# Editing a nanobody against a Mesorhizobium DUF6894 protein

The target is a DUF6894 domain-containing protein from Mesorhizobium.

Target sequence: MPLFYFDIHDDNLRSMDTVGTEYVGVREAQADAIRMLVAIAQDEWHEGFGKKLAVQICDETRRPVMEAKINCAITTLAG

Starting nanobody sequence: QLQLVESGGGLVQAGGSLRLSCTASGRPSVMGWFRQGPGKEREFVASIRWSGGSTYYADSVKGRFTISRDNAKNTLYLQMNSLKSEDTAVYYCAKGSARNWFLNRFGADDYDVWGKGTRVTVSS

Structure prediction before any mutation:
Amino acid sequence: MPLFYFDIHDDNLRSMDTVGTEYVGVREAQADAIRMLVAIAQDEWHEGFGKKLAVQICDETRRPVMEAKINCAITTLAG
Amino acid sequence: QLQLVESGGGLVQAGGSLRLSCTASGRPSVMGWFRQGPGKEREFVASIRWSGGSTYYADSVKGRFTISRDNAKNTLYLQMNSLKSEDTAVYYCAKGSARNWFLNRFGADDYDVWGKGTRVTVSS
């Protein structure tokens, strides 16, 4: 089963997964990356305004191969 | 705010079993159990992620304790089997975060909302 690592990025912070997780395939790793983004955004959006967040999905050699992003923001429109 | 209430503690003989419960007033991303023995710091026991139900256990309890959730009742459980005298402690339910979970951060400082605790005493 392929092993993936997840590195979490926001504007000024990079957090590294040192354990890794085995998945049946890449689709399952992608799905979990999205769930991770949503869960973190839900936790942290309630504590602040606006959220930009990315998860780099890294292969077993720690090389980033995919990236998932979420951007939650409120923009005032000219009225 | 989120409130956590533990129950189910008591006196039990070594080798026995207890099940602890923690009722939550909301839906935290991660919940866990910690314990504090006499003269010791609060230590991690087990945690469970809301999404997907993934679990993580301290080495000292693997194979003996099982963490679970009933999402319909917002209740966290800890089934404790094969209890030993070193399991004697006040057990606390706590709220963690998705970020800390995915970064494998399971220290007491990585959890924020806490219950009042329930005492477990294991007699020999």

All structures and binding effects described here are computed predictions, not experimental measurements.

## 1. Ala98Asn/Arg99Ser

In the starting binder, Ala98 rests against target Ala39 and Ile40 and makes a backbone hydrogen bond to Asp43. Binder Arg99 lies against target Ile8 and Ile40 and forms salt bridges with Asp10 and Glu44, close to the like-charged Lys51.

With both replaced, the modelled interface deteriorates sharply, and the starting design remains the current lead. No reliable pose emerges. Serine probably cannot replace arginine's reach and charge, while asparagine may fit poorly against a nonpolar surface.

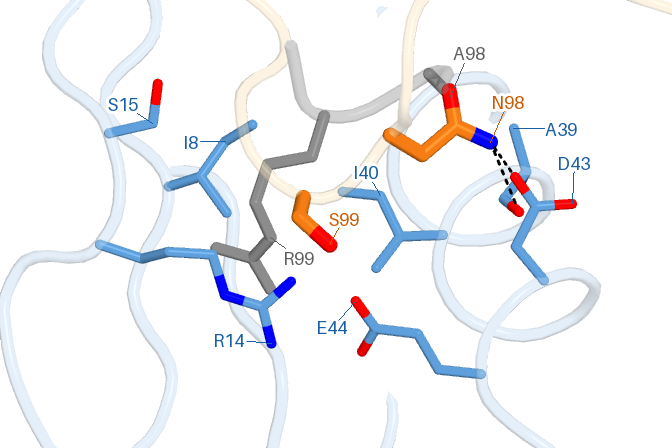
Ala98Asn/Arg99Ser, with old side chains in gray, new ones in orange and target residues, including Ile8, Ala39, Ile40 and Glu44, in blue. These views use one predicted model apiece and draw its polar contacts as dashes; the text follows the consensus of the predictions, so the two can differ.

## 2. Arg49Tyr

Binder Arg49 forms a salt bridge with target Asp32. With tyrosine there, the modelled interface is essentially unchanged, and the edit is not kept.

Tyr49 only grazes target Met36 and Ala39. The pose shifts: binder Arg27 gains a backbone hydrogen bond to target Gln42 and binder Ser29 meets target Ala39, while binder Leu103 leaves target Ser15. Gains and losses may cancel.

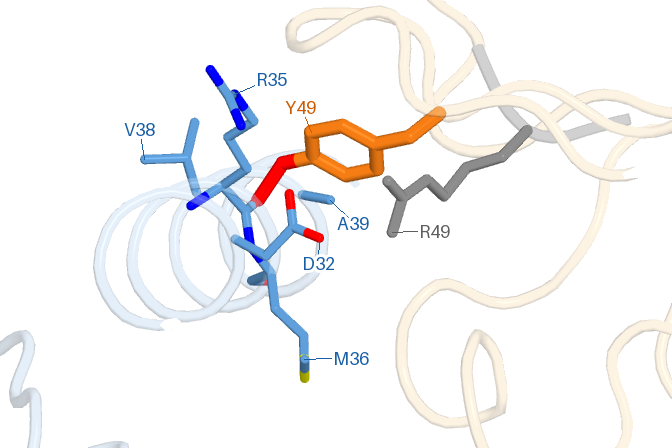
Arg49Tyr beside target Asp32, Arg35, Met36 and Ala39.

## 3. Tyr111Phe

This edit removes the hydroxyl from binder Tyr111, which has no persistent contact with the target. The modelled interface holds about level, so the current lead stands. Phe111 makes no lasting contact either, which probably explains the indifference.

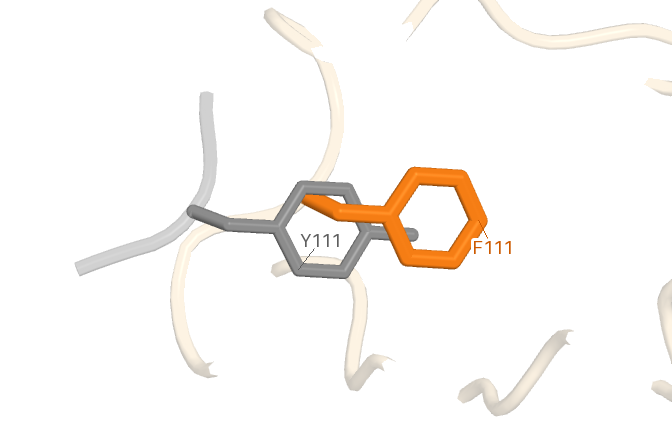
Tyr111Phe, with no target residue near enough to draw.

## 4. Arg99Ser/Phe102Leu

Binder Arg99, the partner of target Asp10 and Glu44, is replaced together with binder Phe102, which leans on target Met36. The modelled interface deteriorates, and both edits are dropped.

The candidate cannot be placed with confidence. Losing the salt bridges is a plausible cause, although leucine's effect cannot be separated out.

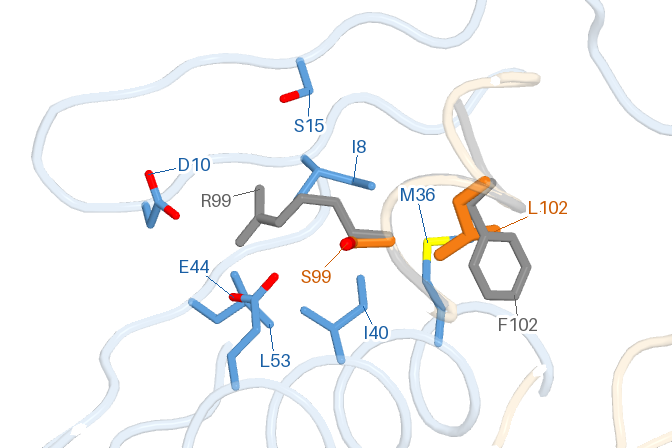
Arg99Ser/Phe102Leu laid onto the earlier design's pose, near target Asp10, Met36, Ile40 and Glu44.

## 5. Ala98Gly/Asn104Gly

Binder Ala98 touches target Ala39, Ile40 and Asp43, and binder Asn104 touches target Val19. When both become glycine, the modelled interface deteriorates, leaving the current lead in place.

The pose is again uncertain. Two glycines remove side-chain packing and may make the binding loop too flexible.

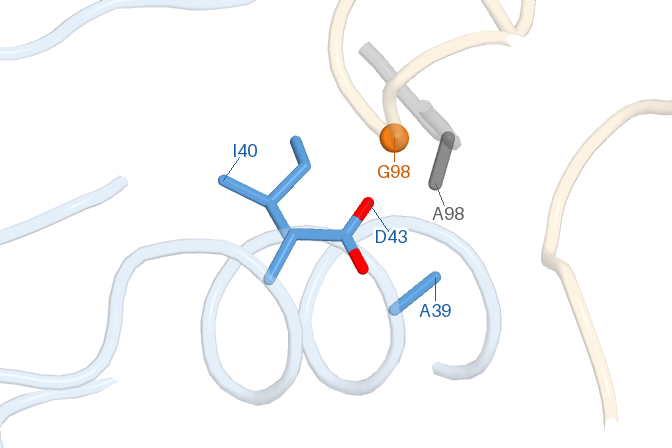
Ala98Gly beside target Ala39, Ile40 and Asp43.

## 6. Asn104Lys

Binder Asn104, which sits against target Val19, becomes a longer, positively charged lysine. The modelled interface improves, and this candidate becomes the current lead.

Lys104 keeps the Val19 contact and adds a hydrogen bond to target Thr21. In a shifted pose, binder Ala98, Phe102 and Leu103 gain packing against target Asp43, Ala39 and Asp17, respectively, and binder Arg99 is no longer close to target Lys51. Lysine likely suits this target loop because its carbon chain can cover valine while its amine reaches a polar partner.

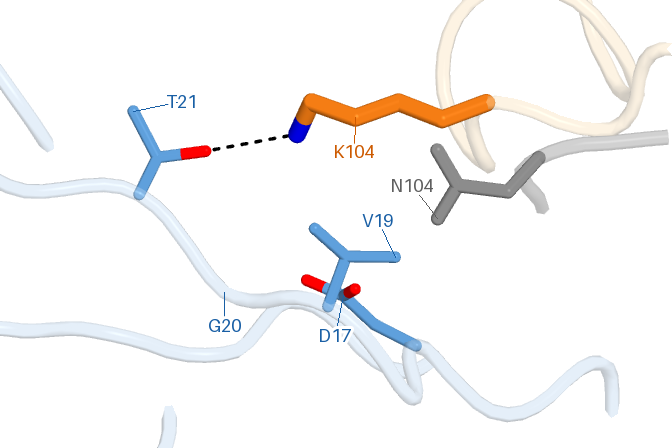
Asn104Lys beside target Asp17, Val19, Gly20 and Thr21.

## 7. Phe102Tyr/Lys104Gly

Binder Phe102 now contacts target Met36 and Ala39, while binder Lys104 holds target Val19 and Thr21. Editing both makes the modelled interface deteriorate, so neither edit is retained.

Tyr102 keeps only Met36, Gly104 has no stable partner, and binder Ala98 loses its packing against target Asp43. Removing lysine could account for this, though a hydroxyl may also be unwelcome near nonpolar residues.

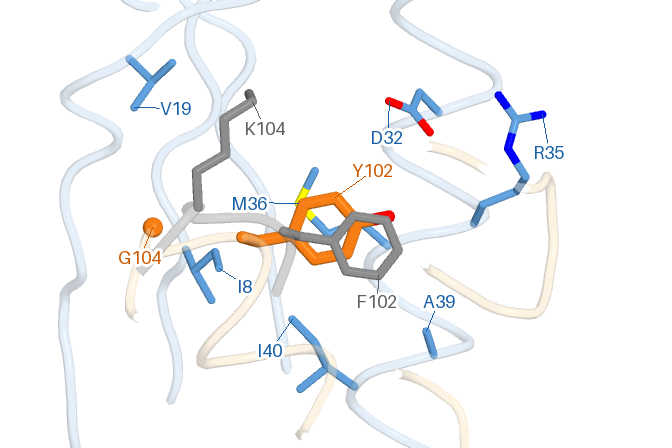
Phe102Tyr/Lys104Gly with target Val19, Met36, Ala39 and Ile40.

## 8. Arg99Thr

In the current lead, Arg99 touches target Ile8 and Ile40, pairs with Asp10 and Glu44, and hydrogen-bonds to Ser15. The modelled interface deteriorates with threonine, and arginine stays.

Of those partners, Thr99 retains only Ile8. Binder Ser29 gains packing against target Asp43, but binder Ala98 loses target Ala39. This single edit isolates the value of Arg99, which probably comes from spanning a nonpolar patch and delivering charge to two acids.

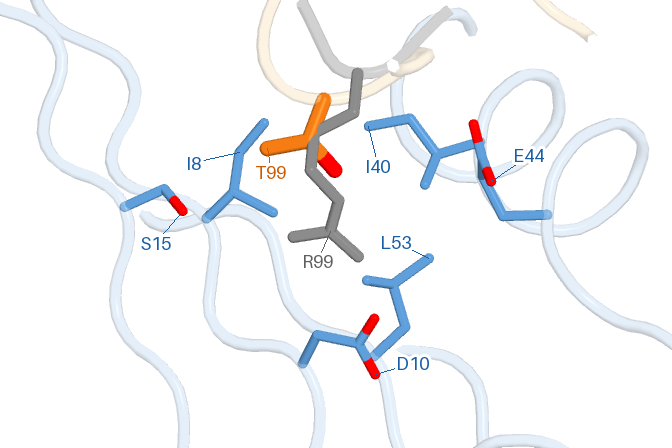
Arg99Thr among target Ile8, Asp10, Ser15, Ile40 and Glu44.

## 9. Arg99Asn/Lys104Ala

This candidate neutralizes two binder charges: Arg99, paired with target Asp10 and Glu44, and Lys104, beside target Val19 and Thr21. The modelled interface deteriorates severely, and the candidate is set aside.

No dependable pose is found. The shorter side chains presumably give up two separate attachment points at once.

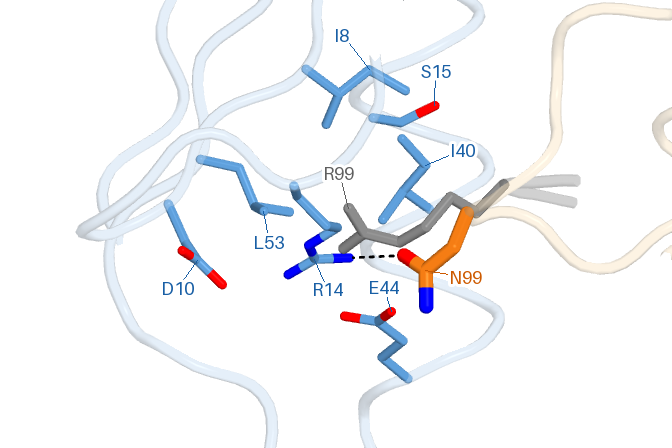
Arg99Asn near target Ile8, Asp10, Ile40 and Glu44.

## 10. Ser97Gln/Arg99Tyr

Binder Ser97, which just brushes target Asp43, grows to glutamine, and the binder's salt-bridging Arg99 becomes tyrosine. A large deterioration of the modelled interface follows, and the current lead stands.

The binder's placement is unresolved. Bulk seems a poor substitute for charge at position 99, although glutamine may contribute to the loss.

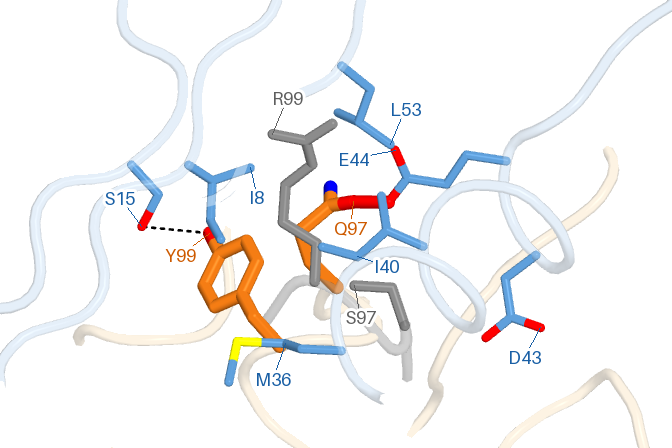
Ser97Gln/Arg99Tyr near target Ile8, Ile40, Asp43 and Glu44.

## 11. Ser97Gly/Phe102Pro

Binder Ser97 lightly touches target Asp43, and binder Phe102 lies on target Met36 and Ala39. With glycine and proline, the modelled interface deteriorates, and the pair is discarded.

Gly97 still skims Asp43, while Pro102 contacts target Ile8 and Met36. Binder Arg49 gains a salt bridge to target Asp32 but approaches the like-charged Arg35. Binder Arg99 trades its hydrogen bond to target Ser15 for packing against Glu44, and binder Leu103 loses target Asp17. These mixed contacts give no clear explanation; either edit could disturb the loop's backbone.

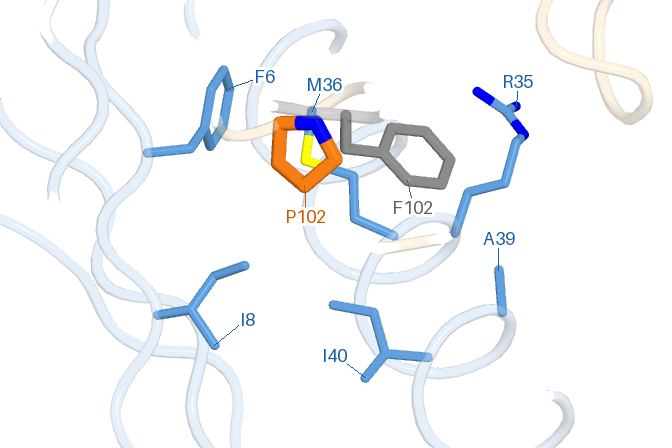
Phe102Pro near target Phe6, Ile8, Met36 and Ala39.

## 12. Arg49Phe/Phe102Ile

In the current lead, Arg49 makes only glancing contact with target Ala39, and binder Phe102 rests on target Met36 and Ala39. The modelled interface improves with this pair, which is carried forward alongside Lys104.

The pose shifts, and Phe49 lies along the target helix at Asp32, Arg35, Met36 and Ala39. Ile102 reaches both the target strand (Phe6, Ile8) and the helix (Met36, Ile40). Binder Ser54 gains a hydrogen bond to target Asp32, and binder Trp101 and Leu103 meet target Met36 and Met16, respectively, while binder Ala98 and Arg99 give up some contacts. Broader nonpolar packing is the likely benefit, but neither edit can take sole credit.

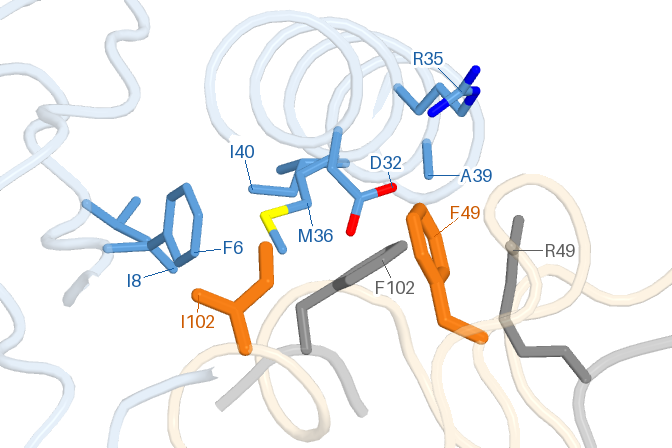
Arg49Phe/Phe102Ile with target Phe6, Ile8, Asp32, Arg35, Met36 and Ile40.

## 13. Ile102Val/Tyr111Phe

Binder Ile102 touches target Phe6, Ile8, Met36 and Ile40, whereas binder Tyr111 has no regular partner. Trimming both improves the modelled interface, making this the current lead.

Val102 keeps all but Ile40, Phe111 remains unengaged, and binder Trp101 loses its packing against target Met36. The contacts do not explain the gain. Tyr111Phe alone is neutral in candidate 3, which hints at an easier fit for valine, but that comparison involves a different lead.

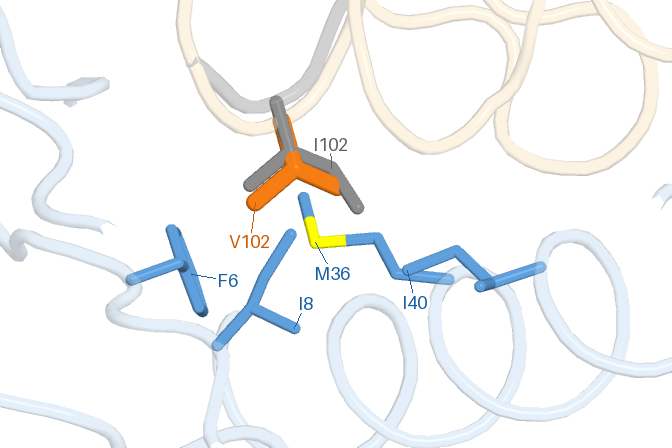
Ile102Val among target Phe6, Ile8, Met36 and Ile40.

## 14. Ser29Leu

Binder Ser29 hydrogen-bonds to target Asp43. With leucine in its place, the modelled interface deteriorates, so serine is retained.

Leu29 instead touches target Ala39 and Gln42. Binder Tyr56 exchanges packing against target Val19 for a hydrogen bond to Thr21, binder Val102 gains target Ile40, and binder Phe49 loses target Asp32 and Met36. The larger side chain appears to cost both serine's hydrogen bond and some helix packing.

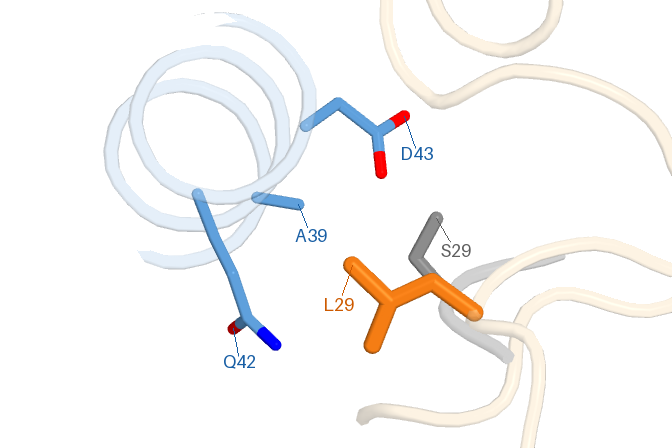
Ser29Leu beside target Ala39, Gln42 and Asp43.

## 15. Phe49Arg/Leu103Asn

Binder Phe49 covers target Asp32, Arg35, Met36 and Ala39, and binder Leu103 covers target Ile8, Ser15 and Met16. Making both polar causes the modelled interface to deteriorate sharply, and neither edit survives.

Arg49 forms a salt bridge with Asp32 but sits near the positive Arg35. Asn103 makes only faint contacts, and binder Lys104 loses both its hydrogen bond to target Thr21 and the salt bridge it has with Asp17 in the current lead. The new ion pair apparently cannot repay these losses.

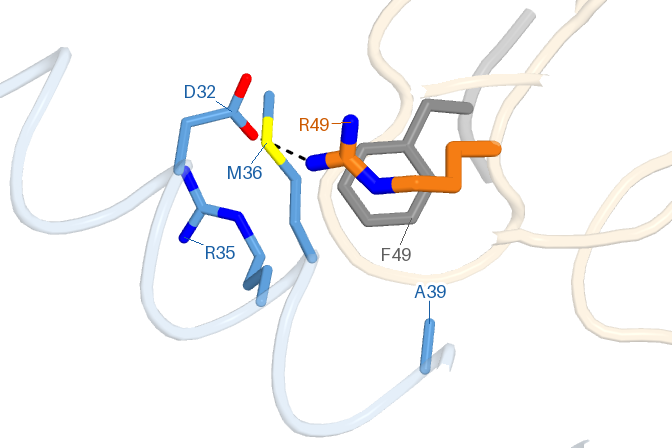
Phe49Arg beside target Asp32, Arg35, Met36 and Ala39.

## 16. Ser51Tyr/Ser97His

Binder Ser51 and Ser97 only graze target Arg35 and Asp43, respectively. With rings at both positions, the modelled interface deteriorates greatly, and the current lead is unchanged.

The binder adopts a different pose, in which Tyr51 lies against target Gln42 and hydrogen-bonds to its backbone, while His97 finds no lasting partner. One or both rings may be too large for the previous arrangement.

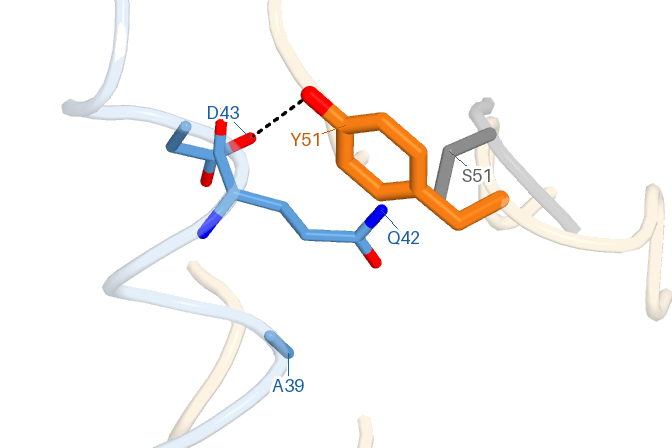
Ser51Tyr, with the old binder laid onto the new pose, near target Ala39, Gln42 and Asp43.

## 17. Phe49Arg/Val102Phe

Two binder positions return to their starting residues: Phe49, on the target helix, and Val102, against target Phe6, Ile8 and Met36. The modelled interface deteriorates steeply, and the reversal is rejected.

Arg49 scarcely reaches target Arg35 and Ala39. Phe102 contacts target Met36, Ala39 and Ile40 but misses the strand. Some contacts return elsewhere, but binder Tyr56, Leu103 and Lys104 lose their links to target Val19, Met16 and Asp17, respectively. This suggests that Phe49 and a compact residue 102 together seat the binder across helix and strand.

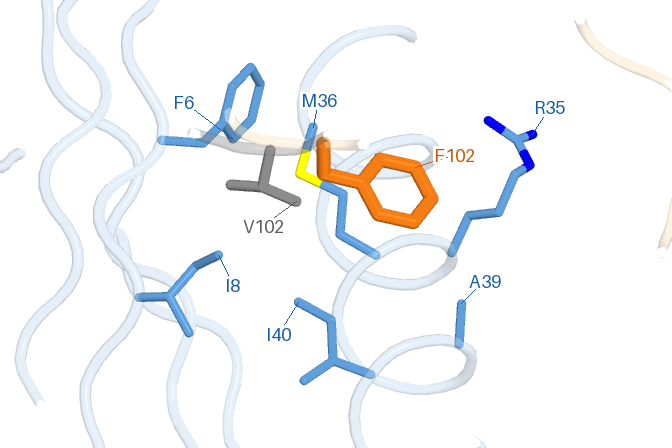
Val102Phe near target Phe6, Ile8, Met36, Ala39 and Ile40.

## 18. Trp101Tyr/Val102Ile

Binder Trp101 makes marginal contact with target Met36, and binder Val102 nestles against target Phe6, Ile8 and Met36. Here the modelled interface deteriorates, and the edits are not adopted.

Tyr101 has no consistent contact, and Ile102 gains target Ile40 but loses Phe6. A preference for valine would agree with candidate 13, but tryptophan might also support the loop's shape.

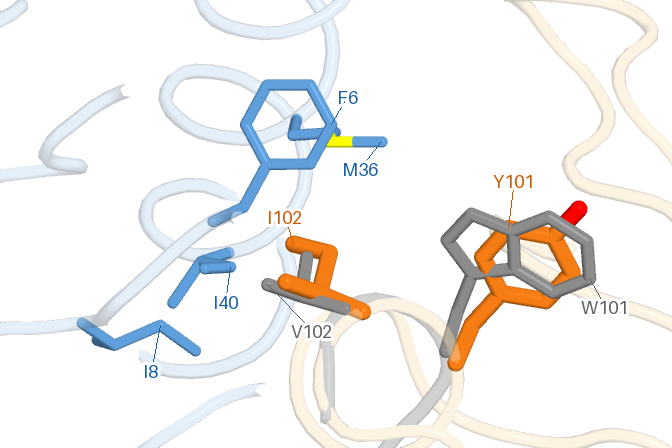
Trp101Tyr/Val102Ile with target Phe6, Ile8, Met36 and Ile40.

## The final design

Candidate 13 is the best overall, carrying Arg49Phe/Phe102Val/Asn104Lys/Tyr111Phe. Its modelled interface improves greatly on the starting one and is predicted with confidence.

Final sequence: QLQLVESGGGLVQAGGSLRLSCTASGRPSVMGWFRQGPGKEREFVASIFWSGGSTYYADSVKGRFTISRDNAKNTLYLQMNSLKSEDTAVYYCAKGSARNWVLKRFGADDFDVWGKGTRVTVSS

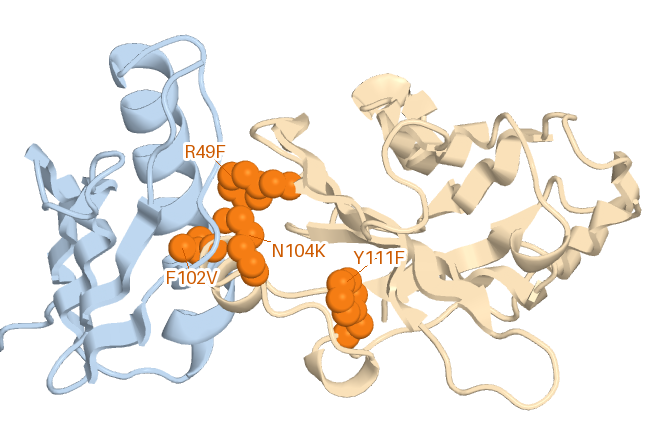
The final complex, with the target in pale blue, the binder in pale orange and side chains that differ from the start as orange spheres.

## What this target wants from a binder

The predictions favor long, positive side chains at binder positions 99 and 104, each supported by a single edit. Arg99 crosses target Ile8 and Ile40 to reach Asp10 and Glu44, while Lys104 engages target Asp17, Val19 and Thr21.

They also favor nonpolar packing: binder Phe49 along the target helix, a compact Val102 against target Phe6, Ile8 and Met36, and binder Leu103 on the target strands. These preferences rest on paired edits, and tyrosine alone at position 49 brings no gain.

Small binder residues supply hydrogen bonds, with Ser29 and the Ala98 backbone reaching target Asp43 and binder Ser54 reaching target Asp32. Binder Tyr56 adds packing against target Val19, while binder position 111 seems to matter little.

The predictions argue against replacing Arg99 or putting leucine at position 29. Less directly, they disfavor glycine or proline edits in the binding loop, bulky residues at 51 and 97, a polar residue at 103, and a return to arginine at 49 with an aromatic ring at 102.